The target was the cell division protein SepF, from environmental samples.

Target sequence: MIVHRAVLDDITGIPDILDWLSDGDIVILEMSRLLTAETELKMAVDKIQSFVEADMAGEVIRLGQSRLLLLPSTFDISEGESFAY

Starting antibody Fv, numbered sequentially along each chain: VH: EVQLVESGGDLVKPGGSLKLSCAASGFTDDWSWESWVRQTPDKRLEWVATIGFNGISTYYPDTVKGRFTISRDNAKNTLYLQMSSLKSEDTAMYYCTRRPGGGITSIRATPYWGQGTSVTVSS VL: NIMMTQSPSSLAVSAGEKVTMNCKSSQSIYIKFRKKDVLAWYQQKPGQSPKLLIYWASTRASGVPDRFTGSGSGTDFTLTISSVQTEDLAVYYCHQNYYGAGWTFGGGTKLEIK

This is the structural model for those sequences.
Amino acid sequence: MIVHRAVLDDITGIPDILDWLSDGDIVILEMSRLLTAETELKMAVDKIQSFVEADMAGEVIRLGQSRLLLLPSTFDISEGESFAY
Amino acid sequence: EVQLVESGGDLVKPGGSLKLSCAASGFTDDWSWESWVRQTPDKRLEWVATIGFNGISTYYPDTVKGRFTISRDNAKNTLYLQMSSLKSEDTAMYYCTRRPGGGITSIRATPYWGQGTSVTVSS
Amino acid sequence: NIMMTQSPSSLAVSAGEKVTMNCKSSQSIYIKFRKKDVLAWYQQKPGQSPKLLIYWASTRASGVPDRFTGSGSGTDFTLTISSVQTEDLAVYYCHQNYYGAGWTFGGGTKLEIK
Repeated sequence: MIVHRAVLDDITGIPDILDWLSDGDIVILEMSRLLTAETELKMAVDKIQSFVEADMAGEVIRLGQSRLLLLPSTFDISEGESFAY
Repeated sequence: EVQLVESGGDLVKPGGSLKLSCAASGFTDDWSWESWVRQTPDKRLEWVATIGFNGISTYYPDTVKGRFTISRDNAKNTLYLQMSSLKSEDTAMYYCTRRPGGGITSIRATPYWGQGTSVTVSS
Repeated sequence: NIMMTQSPSSLAVSAGEKVTMNCKSSQSIYIKFRKKDVLAWYQQKPGQSPKLLIYWASTRASGVPDRFTGSGSGTDFTLTISSVQTEDLAVYYCHQNYYGAGWTFGGGTKLEIK
């Protein structure tokens, strides 16, 4: 099991992300470079959401405005107490 | 307070068309999955369509595939169902439903339902 | 397609009695990695929309009274109401949302209170 940190430059990077998730790995995905490319961003989000939430029963978790935490179906998240930092 | 409100149900003749709407309000969740479920006069519940958050991926059972089109307009917080080639067996109460996506824990069930809008297909 | 079969189709009990109703799927709806079955129960009171009661076979939705208990696994599932109240008059539906299979609801069990 590997935790990947990846930056999505365009939709051609999506197949690698899906392959990692299929292998049971975790992905932290940065999409900030797509925020001004509305159509491409929508396509990327759809492919990720469909695969993770519809096809594999995994979790898509938003981390702020431009990042995702992608969990394959083998992982749950333990919530802790909130901390002020 | 969250709310789903369907509209557009009507009496139509076989072969006709109808477009249903579902207005969503009060939701703070993002990346929601939205669906249509119908209840036939014999009280059975039947899934009709599902759409992902960005409106690209759509899913239908064979019974309506090719005749019904689900779509959503996130700027208006509105879900749609375009129905065509309507048959008497499409007579039902149509509910829109919503479940959170992009969250920490998936429940793979649909917790939010509208009140329904009635569609009758008869000569 | 995954068929969902509910039984009985209807029953009538007195307030305070225990009620059990069953739901059977035509194939497994178990998600190995979650170690859970993708089965939900809905309550539909007269004139109302369905309301989610139970998901993941045994987890109560928010605000659902403790008297409602979901159980079972594999293909055989049960909804139990430990002490029926008059407001429990409804039709109860089971529902599967297994990935790749589309949605299927059971035919419903109508609960009447004598």

All structures and changes in binding described here were predicted by computation, and none was measured.

The first variant combined heavy-chain Ser57Asp with light-chain Phe33Ile, and was predicted to disfavor binding relative to the starting design. In CDR-H2, Ser57 had hydrogen-bonded to Asp46 and Ser50 on a target helix, while Phe33 in CDR-L1 had rested against the target's Thr74. The variant could not be placed on the target with confidence. An aspartate next to the target's Asp46 would bring like charges together, and isoleucine lacks a broad aromatic face, but neither edit was tested alone. The starting design remained the current lead.

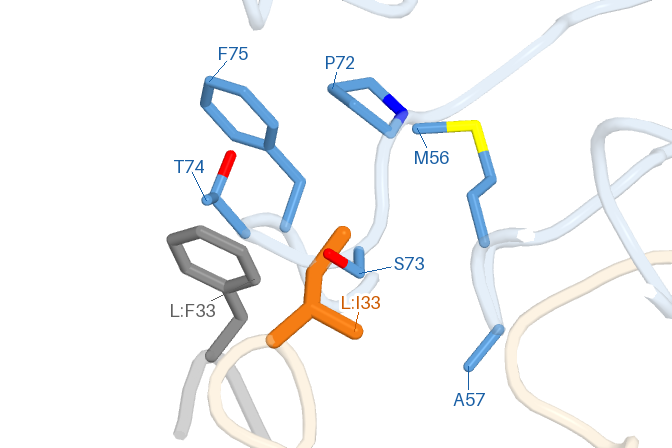
Light-chain Phe33Ile is overlaid on the earlier pose near target Thr74 and Phe75, with the old side chain gray, the new one orange and target residues blue. Only one of the repeated predictions is pictured each time, with dashes for its possible hydrogen bonds; the text follows the consensus of the predictions, so the two can differ.

Light-chain Lys32Asn was modeled next and appeared to leave binding unaffected. Neither residue at this CDR-L1 position made a lasting contact with the target, which probably explains why removing the charge mattered so little. The edit was not kept.

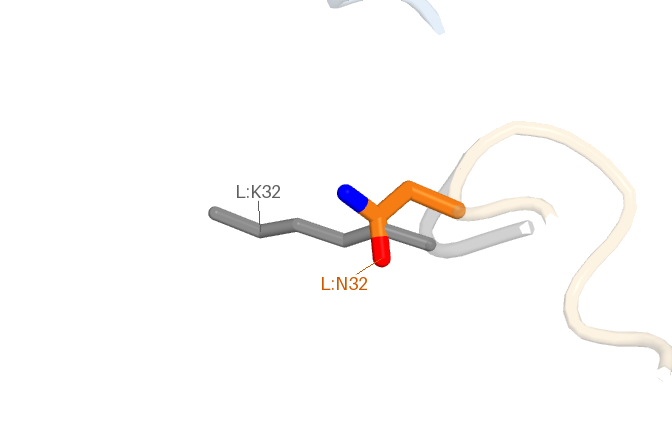
Light-chain Lys32Asn is shown with the old binder overlaid on the new pose and no target residue near enough to draw.

Heavy-chain Gly103Asn probably made a worse binder, according to the prediction. This CDR-H3 glycine had formed a backbone-to-backbone hydrogen bond with Val60 in a target strand, and the variant had no reliable pose. Glycine allows close approach and unusual backbone angles, so adding a side chain may have crowded or reshaped the loop.

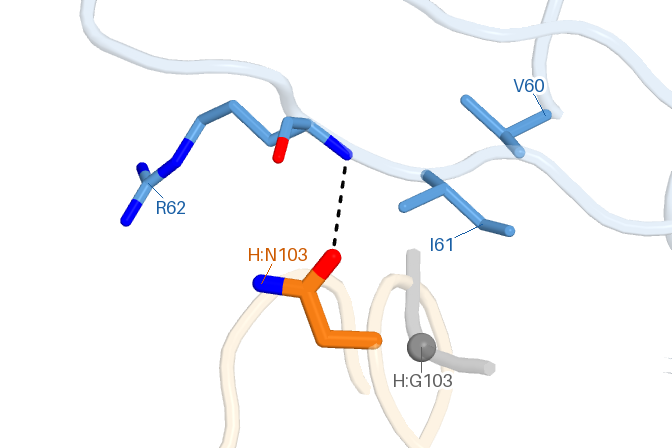
Heavy-chain Gly103Asn is shown with target Val60, Ile61 and Arg62.

The predicted effect of heavy-chain Trp31Val on binding was negative. From CDR-H1, the tryptophan had lain across the target's Val45, Val60, Arg62 and Leu68, with its backbone hydrogen-bonded to target Gln49. No dependable arrangement emerged with valine. Although it is also hydrophobic, valine is short and branches right beside the backbone, so it may not have reached this largely nonpolar patch.

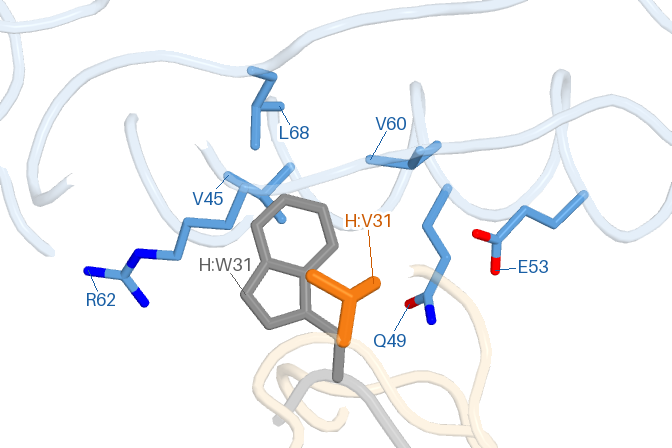
Heavy-chain Trp31Val is shown with target Val45, Gln49, Val60, Arg62 and Leu68.

With heavy-chain Gly101Phe, the computed affinity trailed that of the current lead. The CDR-H3 glycine had only grazed the target's Glu53, and the variant's position on the target was uncertain. Little contact need not mean spare room: a bulky ring may have clashed with its neighbors or restricted a loop that depended on glycine's flexibility.

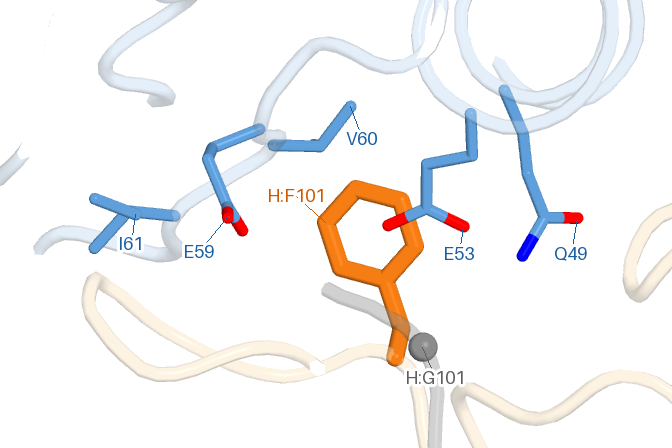
Heavy-chain Gly101Phe is overlaid on the earlier pose near target Gln49, Glu53 and Val60.

For heavy-chain Trp33Phe, the predicted outcome was a loss of affinity. This CDR-H1 tryptophan had covered Gln49, Glu53 and Ala54 on the target helix and hydrogen-bonded to Glu53. The variant yielded no trustworthy pose. Phenylalanine is smaller and lacks the indole NH that can donate to a carboxylate, so it plausibly gave up both packing and a polar anchor. The starting design was still the current lead.

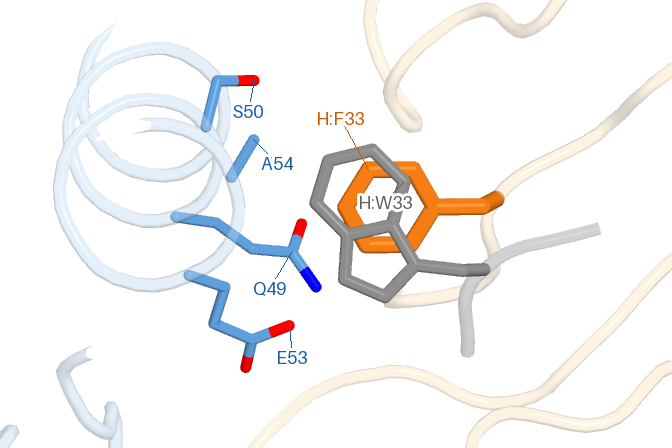
Heavy-chain Trp33Phe is shown with target Gln49, Ser50, Glu53 and Ala54.

Heavy-chain Trp31Leu was predicted to favor binding. Leucine kept the backbone hydrogen bond to target Gln49 and the packing against Val60 and Arg62, but no longer reached the target's Val45 or Leu68. The pose also shifted. Heavy-chain Arg99 gained a salt bridge to target Glu53, heavy-chain Ser106 a hydrogen bond to target Glu59, and heavy-chain Arg108 contact with target Ala57. Hydrogen bonds from heavy-chain Ser57, Gly102 and Gly103 to the target's Ser50, Glu53 and Val60, respectively, were lost.

Leucine may have been long enough to reach the patch, unlike valine, while letting the antibody settle differently than tryptophan did. This variant became the current lead.

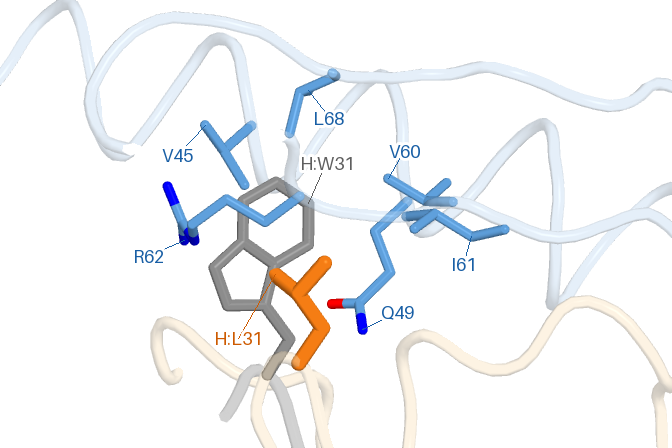
Heavy-chain Trp31Leu is shown with target Val45, Gln49, Val60, Arg62 and Leu68.

When heavy-chain Leu31Phe was modeled, binding appeared essentially unchanged. Phenylalanine retained the backbone hydrogen bond to target Gln49 and extended the packing to the target's Val45 and Leu68 again, but the salt bridge from heavy-chain Arg99 to target Glu53 disappeared. These changes may have offset each other. Phenylalanine touched the same residues as tryptophan had, so those contacts alone did not explain why it matched leucine when tryptophan had not. Leucine stayed.

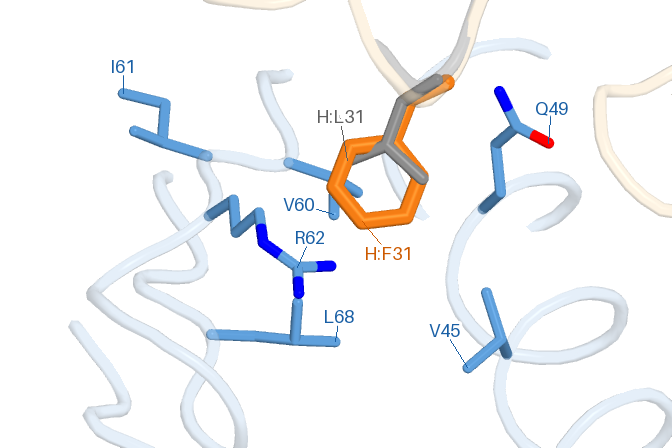
Heavy-chain Leu31Phe is shown with target Val45, Gln49, Val60, Arg62 and Leu68.

Light-chain Lys35Ile came out of the calculation as probably a neutral change. This CDR-L1 position had no persistent contact with the target before or after the edit. A hydrophobic side chain presumably offered little without a surface to bury against, and lysine was retained.

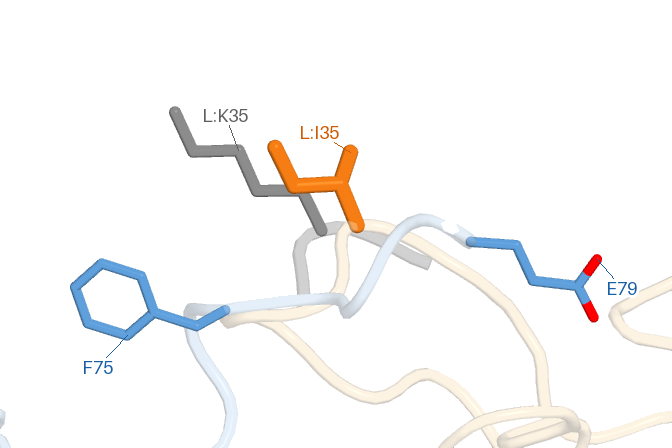
Light-chain Lys35Ile is shown with target Phe75 and Glu79.

The computed effect of heavy-chain Leu31Arg was strongly negative. Leucine had nestled against the target's Val60 and Arg62, whereas the arginine variant could not be positioned reliably. The edit would put a positive charge on a mostly nonpolar patch beside the target's own arginine. Together with the other residues tried here, this suggested that the site needed hydrophobic character as well as reach.

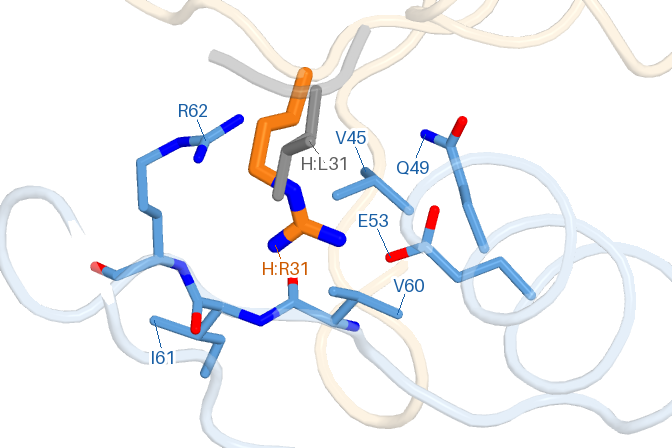
Heavy-chain Leu31Arg is overlaid on the earlier pose near target Val45, Val60 and Arg62.

The predicted affinity with light-chain Arg34Asp fell far below that of the current lead. This CDR-L1 arginine had formed a salt bridge with target Glu59 in the starting design, but in the current lead it lay against target Thr74 and hydrogen-bonded to it. No convincing pose was found with aspartate. The edit shortened the side chain and reversed its charge against an acidic target, and either change could have contributed.

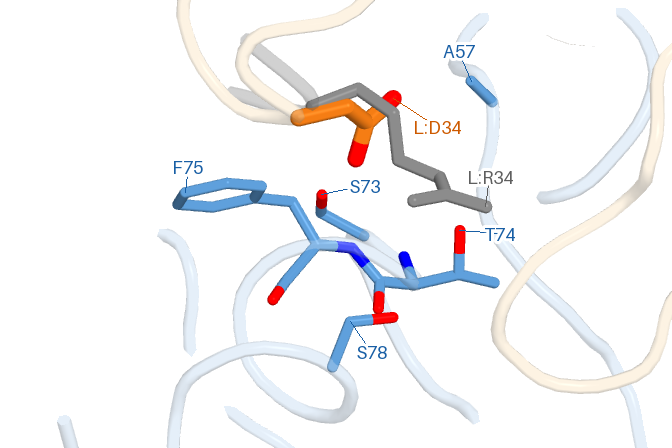
Light-chain Arg34Asp is overlaid on the earlier pose near target Ala57, Thr74 and Phe75.

For light-chain Arg34Thr, the prediction was a large loss of affinity. Arginine's packing and hydrogen bond with target Thr74 again gave way to an uncertain pose. Because threonine is uncharged, repulsion alone could not account for both results at this position. More likely, arginine's length, positive charge or hydrogen-bonding tip supplied something that neither short residue could.

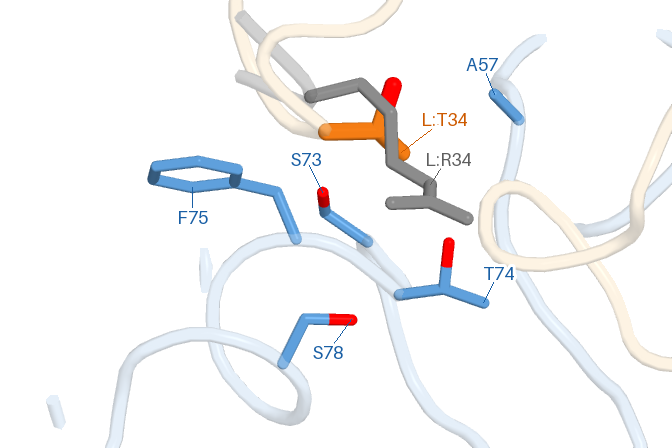
Light-chain Arg34Thr is overlaid on the earlier pose near target Ala57, Thr74 and Phe75.

Light-chain Lys35Met had a neutral influence on predicted binding. Like lysine and isoleucine, methionine did not consistently engage the target, so a position directly beside a sensitive one proved tolerant. The current lead still carried only heavy-chain Trp31Leu.

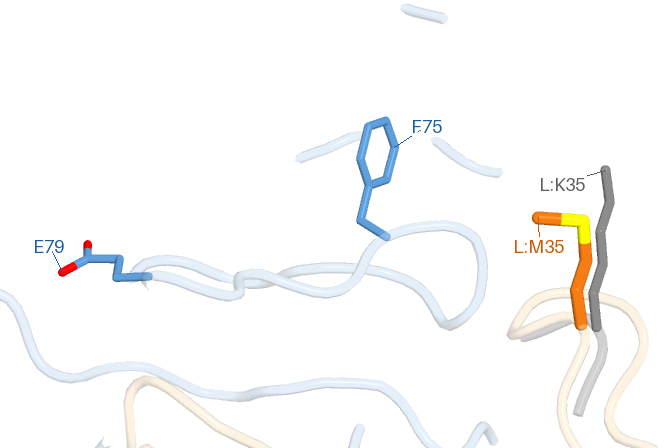
Light-chain Lys35Met is shown with target Phe75 and Glu79.

Modeling light-chain Tyr99Arg suggested greatly enhanced binding. In the current lead, this CDR-L3 tyrosine had leaned on the target's Asp55. Arginine instead lay along the target's Ala54 and Ala57 and hydrogen-bonded to the backbone of Asp55, where the helix gives way to a loop. Helix ends of this kind expose carbonyl oxygens, which may have suited a long, positively charged donor.

The pose shifted too, so the gain may not have been purely local. Heavy-chain Gly102 formed a backbone-to-backbone hydrogen bond with target Arg62. Heavy-chain Arg108 moved its hydrogen bond from the backbone of target Glu53 to that of Ala57, and its packing from Ala57 to Glu59. Heavy-chain Ser106 lost its hydrogen bond to target Glu59. This variant became the current lead.

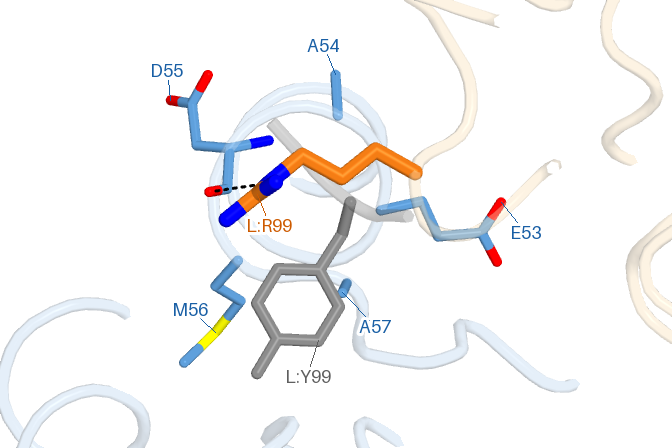
Light-chain Tyr99Arg is shown near target Ala54, Asp55 and Ala57, with the old binder overlaid on the new pose.

Heavy-chain Gly52Leu and Asn54Thr, made together in CDR-H2, probably gave a better binder by the same prediction. Gly52 had only brushed the target's Gln49, whereas leucine packed against both Asp46 and Gln49. Asn54 had contacted target Lys42 and hydrogen-bonded to its backbone. Threonine gave up that bond but stayed against Lys42, and it both touched and hydrogen-bonded to target Asp46.

Nearby, heavy-chain Leu31 gained packing with target Gln49, and heavy-chain Phe53 with target Val45. Hydrogen bonds from heavy-chain Phe53, heavy-chain Tyr59 and light-chain Arg99 to the target's Gln49, Ser50 and Asp55, respectively, were lost. A snugger fit along the helix may have outweighed these losses, though neither edit could be credited alone. Both were kept.

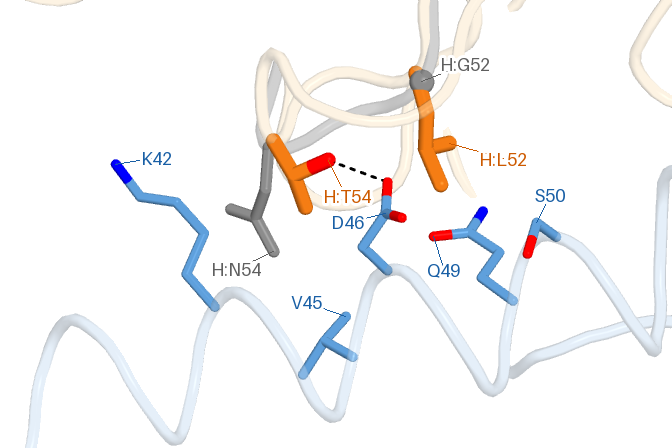
Heavy-chain Gly52Leu and Asn54Thr are shown with target Lys42, Val45, Asp46, Gln49 and Ser50.

The best design overall thus carried heavy-chain Trp31Leu, Gly52Leu and Asn54Thr with light-chain Tyr99Arg. It was predicted to bind far better than the starting design, with a confidently modeled interface.

Final sequence: VH: EVQLVESGGDLVKPGGSLKLSCAASGFTDDLSWESWVRQTPDKRLEWVATILFTGISTYYPDTVKGRFTISRDNAKNTLYLQMSSLKSEDTAMYYCTRRPGGGITSIRATPYWGQGTSVTVSS VL: NIMMTQSPSSLAVSAGEKVTMNCKSSQSIYIKFRKKDVLAWYQQKPGQSPKLLIYWASTRASGVPDRFTGSGSGTDFTLTISSVQTEDLAVYYCHQNYRGAGWTFGGGTKLEIK

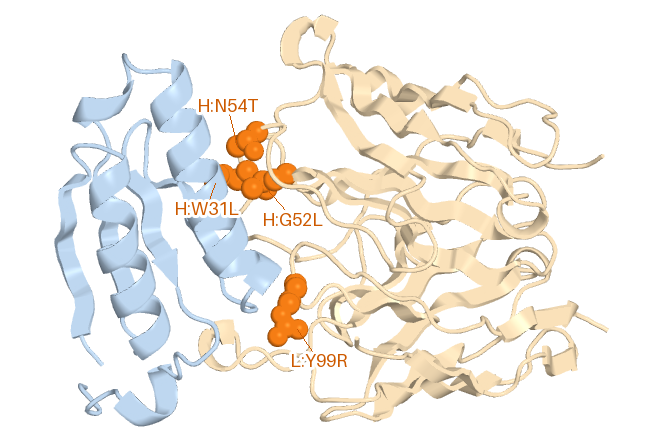
The whole final complex is shown with the target pale blue, the binder pale orange and the side chains that differ from the start as orange spheres.

The predictions favored a binder that covered the target helix from Lys42 to Asp55 and the adjoining loop and strand. Heavy-chain position 31 called for a hydrophobic side chain such as leucine or phenylalanine against target Val60, and heavy-chain Trp33 offered both a broad ring and a donor for target Glu53. Around target Asp46, the favored combination was heavy-chain Leu52 for packing with Thr54 and Ser57 as small hydrogen-bonding residues. Arginine was preferred at light-chain 99, beside the helix end, and at light-chain 34, which in the final model joined heavy-chain Arg108 in forming salt bridges to target Glu59. Heavy-chain Asp30 paired with target Arg62 and light-chain Phe33 contacted the target's Glu59, Leu71 and Phe75, although neither was tested alone.

The predictions disfavored valine or arginine at heavy-chain 31, phenylalanine at heavy-chain 33, short residues at light-chain 34, and the larger residues tried in place of heavy-chain Gly101 and Gly103. Heavy-chain Ser57Asp and light-chain Phe33Ile were unfavorable as a pair. The edits at light-chain 32 and 35 made little computed difference, although Lys32 did reach target Asp76 in the final model.